# Fitting a helical minibinder to an arginine-rich surface

How does a small protein grip a surface that mixes positive charge with aromatic rings? The target, a nuclease-like protein from Neisseriaceae, presents arginines alongside tryptophans and tyrosines. Burying an arginine means replacing its contacts with water, while covering a ring calls for a close nonpolar fit.

Target sequence: MTLSAALLSGFILLSSACAKSVEVENPEQADNARIYHATVKNVHDGDTIRVTDGHGREIRIRMAYIDAPELNQAHGQSSRDALRTVLQRQNVQIEVFDTDQYGRQVARVLLDGRDVNLQQIRQGNAWHYRSIARRNQNPADYAQYERSEAAAKQERAGLWRDRNPMAPWTYRQQQRRNEQ

Starting binder, 73 residues: SIENKKEEISSLKSLIDELTQILLKLQSAKSKTSSSKTKKEISEKEKQVVKEIRLLIEILQEVKKELKEEEAQ

Predicted starting complex, target first:
């Protein structure tokens, strides 16, 4: 068995978020992200897509500051399907905050000026990833994401229909233990 | 809020666990290779993982302190 995608995922989180946090901990640098136009080619799950830029390059996007249920976790497929309905084959703007060591861009996805990362939270399709956001997310976006998650919880939207939903990071930890 | 800090603590513990498992796998891979170049590359990755674990533990302690202070109010 090769090193699984789950292990590389964890490695990706280590390399990109923390290295940038430690060495260039400046909220303005996080806000000076590059923006470009791309076409969505594939929606892998509720927080990961693949796009093609204007030069035909395929780029993997990890949607910043959210964490969606895994595909085999409760609500994982509905989260992906909701994102796919919104983004599949659409022209989007990608606002890049970071590039991890595996070539994924940690980014906000904008559709017609709307923040789709935020929409995933607002519809109960993803969690606000607070441990990561605490260090790197600008304060205005942090507050907006927090309010949108609170609204989703109050409305029992998507995954919040469950009274005690399992966080994706907890689910991933359990899967690691079971594969041992 | 109190609920948010508890959630953050859970996320931090999960990240530390994941990195610890990655560190163990790097150590195992290092012991299995005879290539000095590969050993050096693995050792550099080990250093990065250890540094990150230490940072996350510090943040975890800070969030735990904040939670205790908020609960005392």
């Amino acid at each position: 068995m090769t090193l699984s995608a789950a292990l590389l995922s964890g490695f990706i989180l280590l390399s990109s978020a923390c290295a940038k946090s430690v060495e260039v901990e400046n909220p303005e640098q996080a806000d000076n992200a590059r923006i470009y136009h791309a076409t969505v080619k594939n929606v892998h799950d509720g927080d990961t897509i693949r796009v093609t830029d204007g030069h035909g390059r395929e780029i993997r996007i990890r949607m910043a500051y959210i964490d969606a249920p895994e595909l085999n976790q409760a609500h994982g497929q509905s989260s992906r399907d909701a994102l796919r309905t919104v983004l599949q084959r659409q022209n989007v703007q990608i606002e890049v905050f970071d590039t991890d060591q595996y070539g994924r861009q940690v980014a906000r996805v904008l559709l017609d000026g709307r923040d789709v990362n935020l929409q995933q939270i607002r519809q109960g399709n993803a969690w606000h990833y607070r441990s990561i956001a605490r260090r790197n997310q600008n304060p205005a976006d942090y507050a907006q994401y927090e309010r949108s998650e609170a609204a989703a919880k109050q409305e029992r939207a998507g995954l919040w229909r469950d009274r005690n939903p399992m966080a994706p990071w907890t689910y991933r930890q359990q899967q690691r233990r079971n594969e041992q | 809020s109190i609920e948010n800090k508890k959630e953050e603590i859970s996320s931090l513990k999960s990240l530390i666990d994941e990195l610890t498992q990655i560190l163990l796998k790097l150590q195992s891979a290092k012991s299995k290779t005879s290539s000095s170049k590969t050993k050096k590359e693995i050792s550099e990755k080990e250093k990065q993982v250890v540094k990150e674990i230490r940072l996350l533990i510090e943040i975890l302690q800070e969030v735990k302190k904040e939670l205790k202070e908020e609960e005392a109010q």

Every structure and effect on binding here is computed by a predictive model rather than measured. Each variant is made from the best design so far, called the reference, and compared with it.

## 1. I22L

Problem: In the binder's first helix, Ile22 rests against target Phe11. Up, down, or flat: predicted binding after I22L?

Solution: Up, and this variant becomes the reference. Leu22 lies against target Leu7 instead. Leucine branches farther from the backbone than isoleucine and favors helices more, so it may fit better while keeping the position nonpolar.

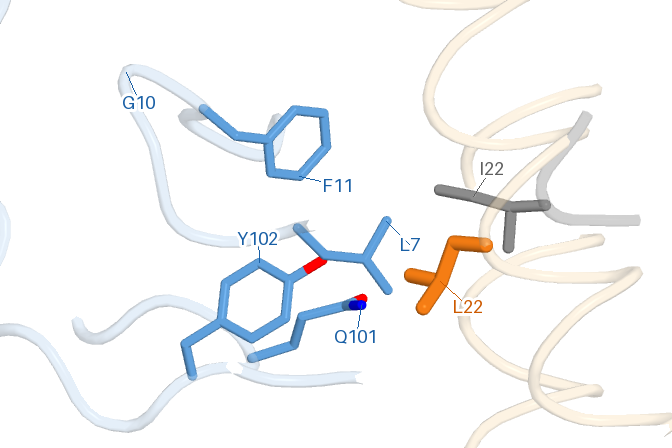
I22L is shown with the old side chain in gray, the new one in orange, and target residues, including Leu7, Phe11 and Tyr102, in blue. Dashes in these pictures mark polar contacts in a single prediction; only those that persist from model to model count as bonds in the text.

## 2. S10P

Problem: Binder Ser10, in the first helix, grazes target Trp169 and Thr170. Would you expect S10P to leave the target bound more firmly than the reference does?

Solution: No, far less firmly in the prediction, so the reference stays. No reliable bound arrangement emerges. Proline lacks the backbone amide hydrogen that a helix needs, and probably distorts this stretch.

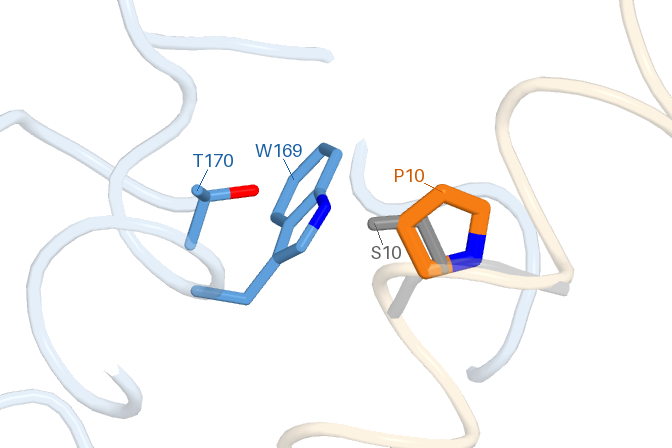
S10P is overlaid on the reference pose beside target Trp169 and Thr170.

## 3. E8L and K51M

Problem: Binder Glu8 leans on target Arg130 and forms a salt bridge with Arg134. Lys51, in the binder's second helix, has no lasting target contact. Does the E8L, K51M variant show enhanced predicted affinity over the reference?

Solution: No, greatly diminished, and neither change is kept. The binder's placement becomes uncertain. Leucine cannot pair with arginine's charge, which makes E8L the likelier cause, although the changes are not tested separately.

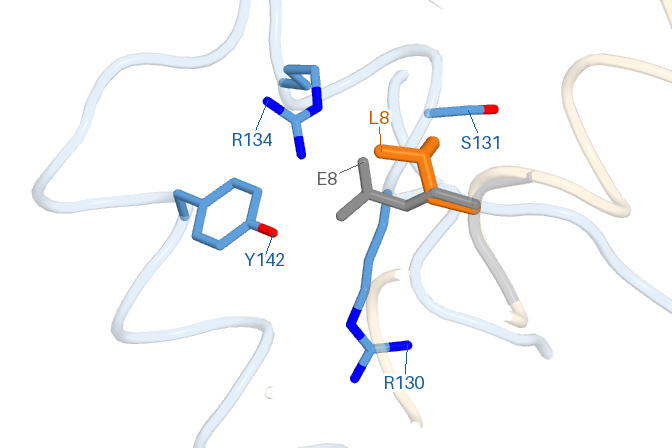
E8L is overlaid on the reference pose near target Arg130, Ser131 and Arg134.

## 4. L19F, E52L and L55K

Problem: Binder Leu19 touches target Phe11. On the binder's second helix, Glu52 lies against target Leu13 and Leu14, hydrogen bonding to the latter's backbone, and Leu55 meets target Ala17. Up, down, or flat: modelled binding after L19F, E52L and L55K?

Solution: Far down, so the reference stands. There is no dependable complex to inspect. Extra bulk at position 19, a lost hydrogen bond acceptor at 52, or a charge at the formerly nonpolar 55 could each contribute.

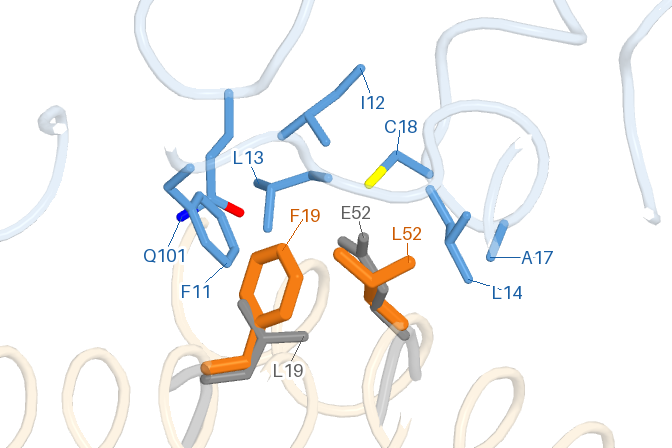
E52L and L19F are overlaid on the reference pose near target Phe11, Leu13 and Leu14.

## 5. N4E, E7I and S11V

Problem: Binder Asn4 touches target Arg130 and hydrogen bonds to Glu146. Binder Glu7 lies against target Trp127 and Trp169 and pairs with Arg130, though close to the like-charged Glu149. Binder Ser11 hydrogen bonds to target Ser131 and touches Trp169. In your view, will N4E, E7I and S11V give a firmer predicted hold than the reference has?

Solution: No, the predicted hold is much weaker, and all are dropped. The binder cannot be placed with confidence. Isoleucine and valine offer neither the salt bridge nor the hydrogen bond, and the new Glu4 may repel target Glu146.

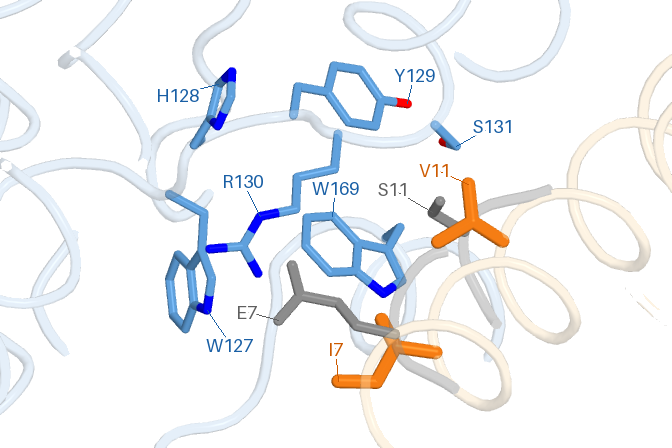
E7I and S11V are shown with target Trp127, Arg130, Ser131 and Trp169.

## 6. E18W and E66D

Problem: Binder Glu18 forms salt bridges from the first helix to target Arg172 and Arg176, while binder Glu66 reaches target Arg134 from the second. Does the E18W, E66D variant show enhanced computed affinity over the reference?

Solution: No, sharply diminished, leaving the reference in place. No trustworthy binding mode appears. Tryptophan swaps a complementary charge for bulk, and aspartate keeps its charge but shortens the reach. Either might be responsible.

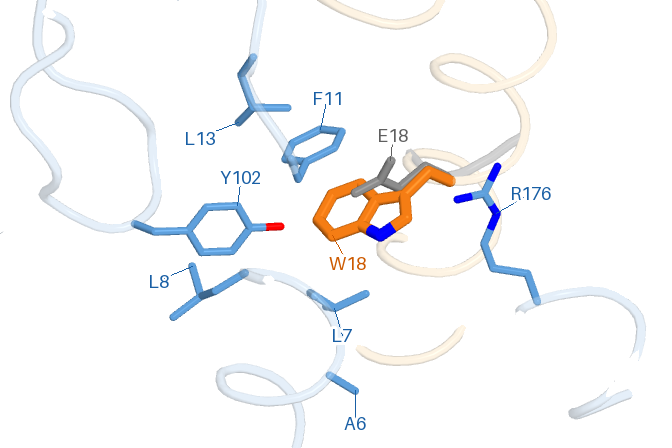
E18W is overlaid on the reference pose near target Leu7, Phe11, Tyr102 and Arg176.

## 7. E18T

Problem: Binder Glu18, the partner of target Arg172 and Arg176, now changes alone. Up, down, or flat: predicted binding after E18T?

Solution: Steeply down, so glutamate stays. The bound arrangement is again uncertain, but this time the loss traces to one position. Threonine is short, neutral and less suited to helices, so it probably sacrifices the charge pairing and perhaps some helix stability.

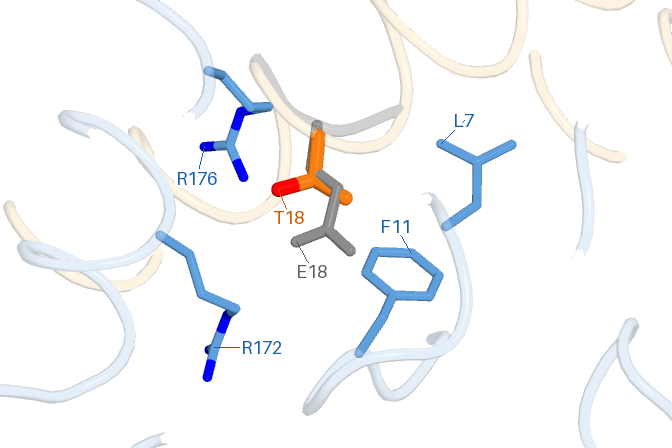
E18T is overlaid on the reference pose near target Arg172 and Arg176.

## 8. E7R, E52W and V63I

Problem: Binder Glu7 pairs with target Arg130 beside Trp127 and Trp169, binder Glu52 contacts target Leu13 and Leu14, and binder Val63 rests on target Arg134. Do you expect E7R, E52W and V63I to hold the target more firmly than the reference does?

Solution: No, much less firmly as modelled, and the variant is set aside. It yields no convincing complex. Putting arginine opposite target Arg130 plausibly turns attraction into repulsion, though the larger side chains on the second helix may also interfere.

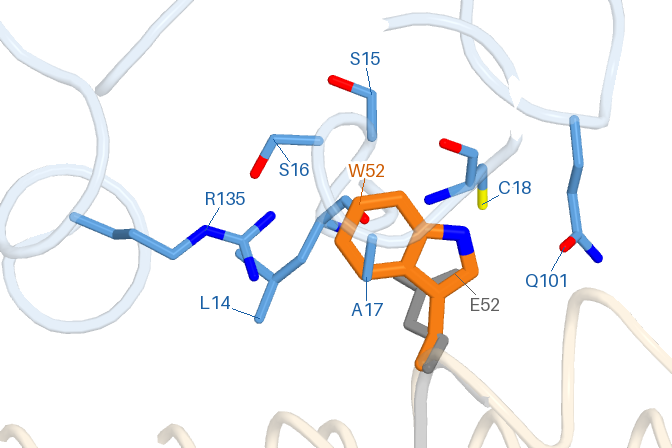
E52W is overlaid on the reference pose near target Leu14, Gln101 and Arg135.

## 9. L12G and D17H

Problem: In the binder's first helix, Leu12 sits against target Ser131 and Asp17 forms a salt bridge with target Arg176. Does the L12G, D17H variant show enhanced predicted affinity over the reference?

Solution: No, greatly diminished, and the reference is unchanged. Gly12 only brushes target Ser131, and His17 only skims target Gln173 and Arg176. Binder Ser14 also loses its backbone hydrogen bond to that arginine. Gains elsewhere, including a salt bridge from binder Glu7 to target Lys153, apparently cannot compensate, and glycine may loosen the helix.

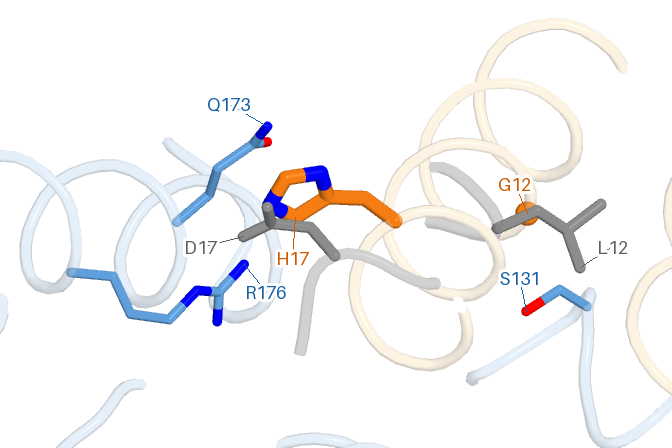
D17H and L12G are shown with target Ser131, Gln173 and Arg176.

## 10. S14Y and L22I

Problem: Binder Ser14 touches target Trp169 and Gln173, and hydrogen bonds to Arg176 and the Trp169 backbone. Binder Leu22 contacts target Leu7. Up, down, or flat: computed binding after S14Y and L22I?

Solution: Down, so neither is retained. The binder shifts, with Tyr14 lying against target Trp169, Arg172 and Gln173 and hydrogen bonding to Arg172. Ile22 hardly reaches target Leu7 and Phe11. Losing serine's hydrogen bonds may hurt, but undoing the helpful I22L could also explain the decline.

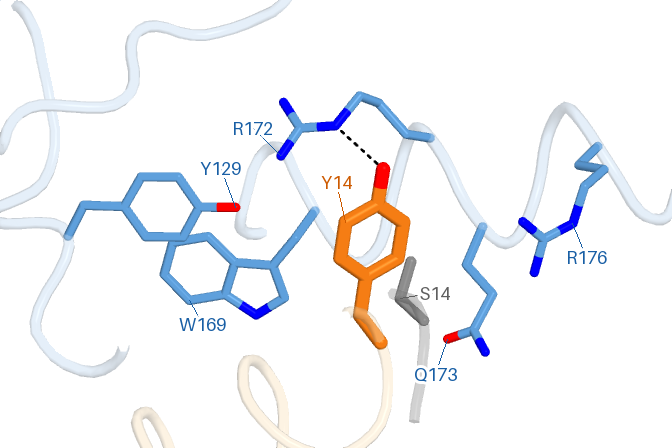
S14Y is shown with target Trp169, Arg172, Gln173 and Arg176.

## 11. S10A and S14E

Problem: Binder Ser10 lightly touches target Trp169 and Thr170, while binder Ser14 hydrogen bonds to target Arg176 and the Trp169 backbone. What is your guess: do S10A and S14E give a firmer modelled grip than the reference has?

Solution: Yes, the modelled grip is firmer, and this becomes the reference. Ala10 just grazes target Trp169. Glu14 nestles against target Trp169, Arg172, Gln173 and Arg176, forming salt bridges with both arginines and keeping the backbone hydrogen bond to Arg176.

The binder also moves. Its Glu18 gives up the salt bridge to target Arg176 and hydrogen bonds to Tyr102, and its Leu19 meets target Gln101. Its Glu7 leaves the like-charged target Glu149, while its Asn4 loses the bond to target Glu146. Charge pairing by Glu14 is a plausible source of the gain, though alanine may help by stabilizing the helix.

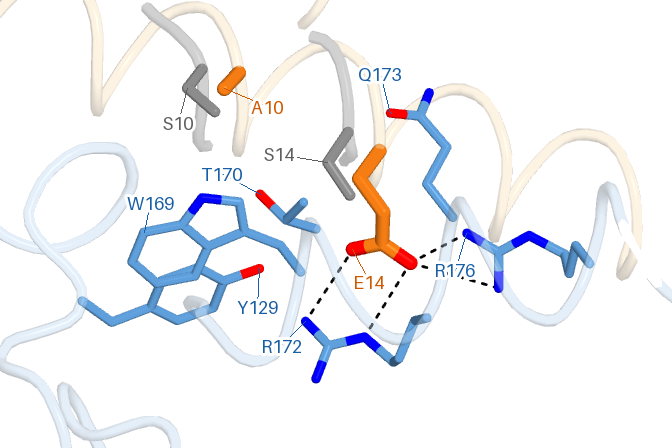
S14E and S10A are shown with target Trp169, Thr170, Arg172 and Arg176.

## 12. Q21N and K40A

Problem: Binder Gln21, in the first helix, brushes target Arg176, and binder Lys40, in the second, makes no persistent target contact. Does the Q21N, K40A variant show enhanced predicted affinity over the reference?

Solution: No, much diminished, so the reference holds. Asn21 still brushes target Arg176, and Ala40 finds no steady partner. Yet the binder shifts: its Glu14 loses packing and the backbone hydrogen bond with target Arg176, its Glu18 loses the bond to target Tyr102, and its Leu55 meets target Arg135. The losses may matter, but contacts at the changed positions do not explain them.

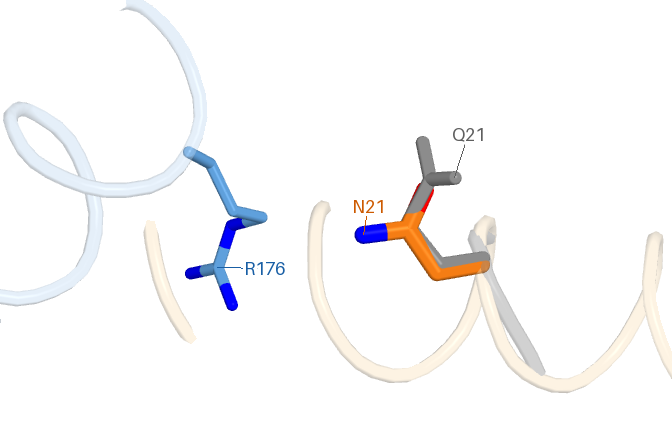
Q21N is shown beside target Arg176, with the old binder overlaid on the new pose.

## 13. L15K, Q21N and Q48N

Problem: Binder Leu15 makes glancing contact with target Tyr129 and Ile132, binder Gln21 with target Arg176, and binder Gln48 with target Leu8 and Gln101. Up, down, or flat: predicted binding after L15K, Q21N and Q48N?

Solution: Up, and all three enter the reference. The pose adjusts, but Lys15, Asn21 and Asn48 only skim target Tyr129, Arg176 and Gln101, respectively, so the contacts leave the gain unexplained. Q21N appears in both a loss and a gain, a reminder that one change cannot be judged from its group's result.

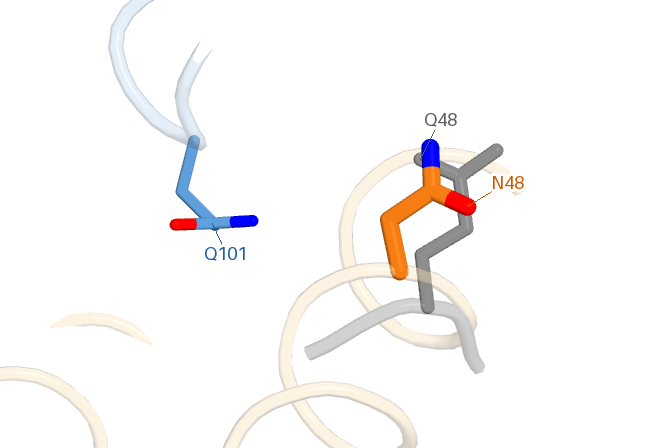
Q48N is shown with target Gln101.

## 14. E14H and L22A

Problem: Binder Glu14 pairs with target Arg172 and Arg176 while touching Trp169 and Gln173, and binder Leu22 now rests on target Tyr102. Would you predict that E14H and L22A leave the target bound more firmly than the reference does?

Solution: No, far less firmly as computed, and both are discarded. The binder has no reliable placement. Histidine cannot supply glutamate's negative charge and alanine would cover less of the tyrosine ring, so both may contribute.

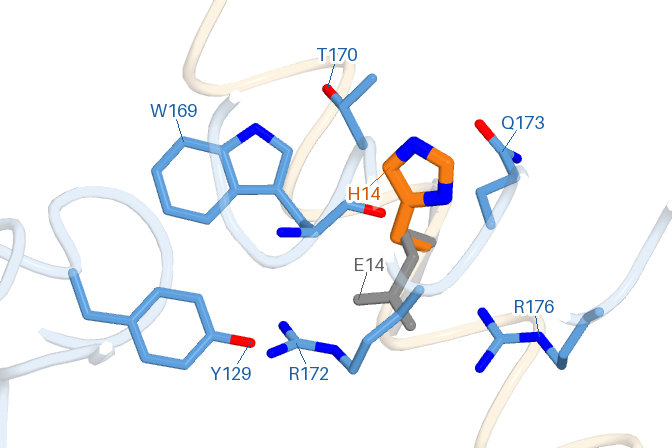
E14H is overlaid on the reference pose near target Trp169, Arg172 and Arg176.

## 15. N4H, L22V and E62K

Problem: Binder Asn4 touches target Arg130, binder Leu22 lies on target Tyr102, and binder Glu62 has no consistent target partner. Does the N4H, L22V, E62K variant show enhanced modelled affinity over the reference?

Solution: No, severely diminished, so the reference remains. The complex is too uncertain to interpret. Valine may fall short of the tyrosine, histidine may fit poorly beside the arginine, or lysine may weaken attraction to this positive site.

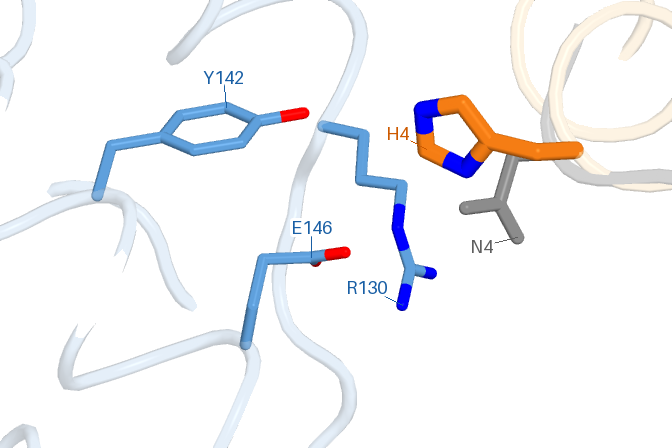
N4H is overlaid on the reference pose near target Arg130, Tyr142 and Glu146.

## What this target wants from a binder

The best design is variant 13, which carries S10A, S14E, L15K, Q21N, I22L and Q48N. It is predicted to bind far better than the start, and its interface is modelled with confidence.

Final sequence: SIENKKEEIASLKEKIDELTNLLLKLQSAKSKTSSSKTKKEISEKEKNVVKEIRLLIEILQEVKKELKEEEAQ

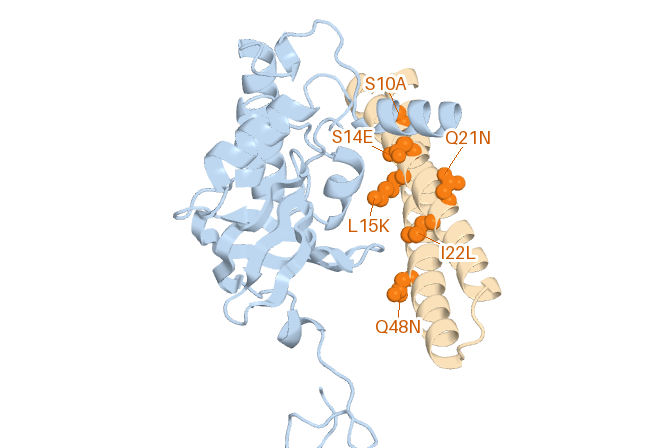
The whole final complex shows the target in pale blue and the binder in pale orange, with side chains that differ from the start as orange spheres.

The predictions favor acidic side chains facing the target's arginines, mostly from the first helix. Binder Glu7 pairs with target Arg130, binder Glu8 and Glu66 with target Arg134, binder Glu14 with target Arg172 and Arg176, and binder Asp17 with target Arg176. Glutamate seems especially apt at positions 7 and 14, where it also lies against target tryptophan. Binder Glu18, costly to replace in the earlier pose, ends up hydrogen bonding to target Tyr102.

Between the charges, the favored design keeps a small polar Ser11, bonded to target Ser131 beside Trp169. Its nonpolar side chains supply packing: Leu12 on target Ser131, Leu19 and Val49 on target Gln101, Ile59 on target Arg135, and Val63 on target Arg134. Leucine at binder position 22, finally against target Tyr102, is the only improvement demonstrated by a lone change.

The predictions disfavor proline at binder position 10 and threonine at 18. With less certainty, because the changes come in groups, they also argue against glycine within the first helix, shrinking Leu22, and removing or reversing the negative charges that face arginine.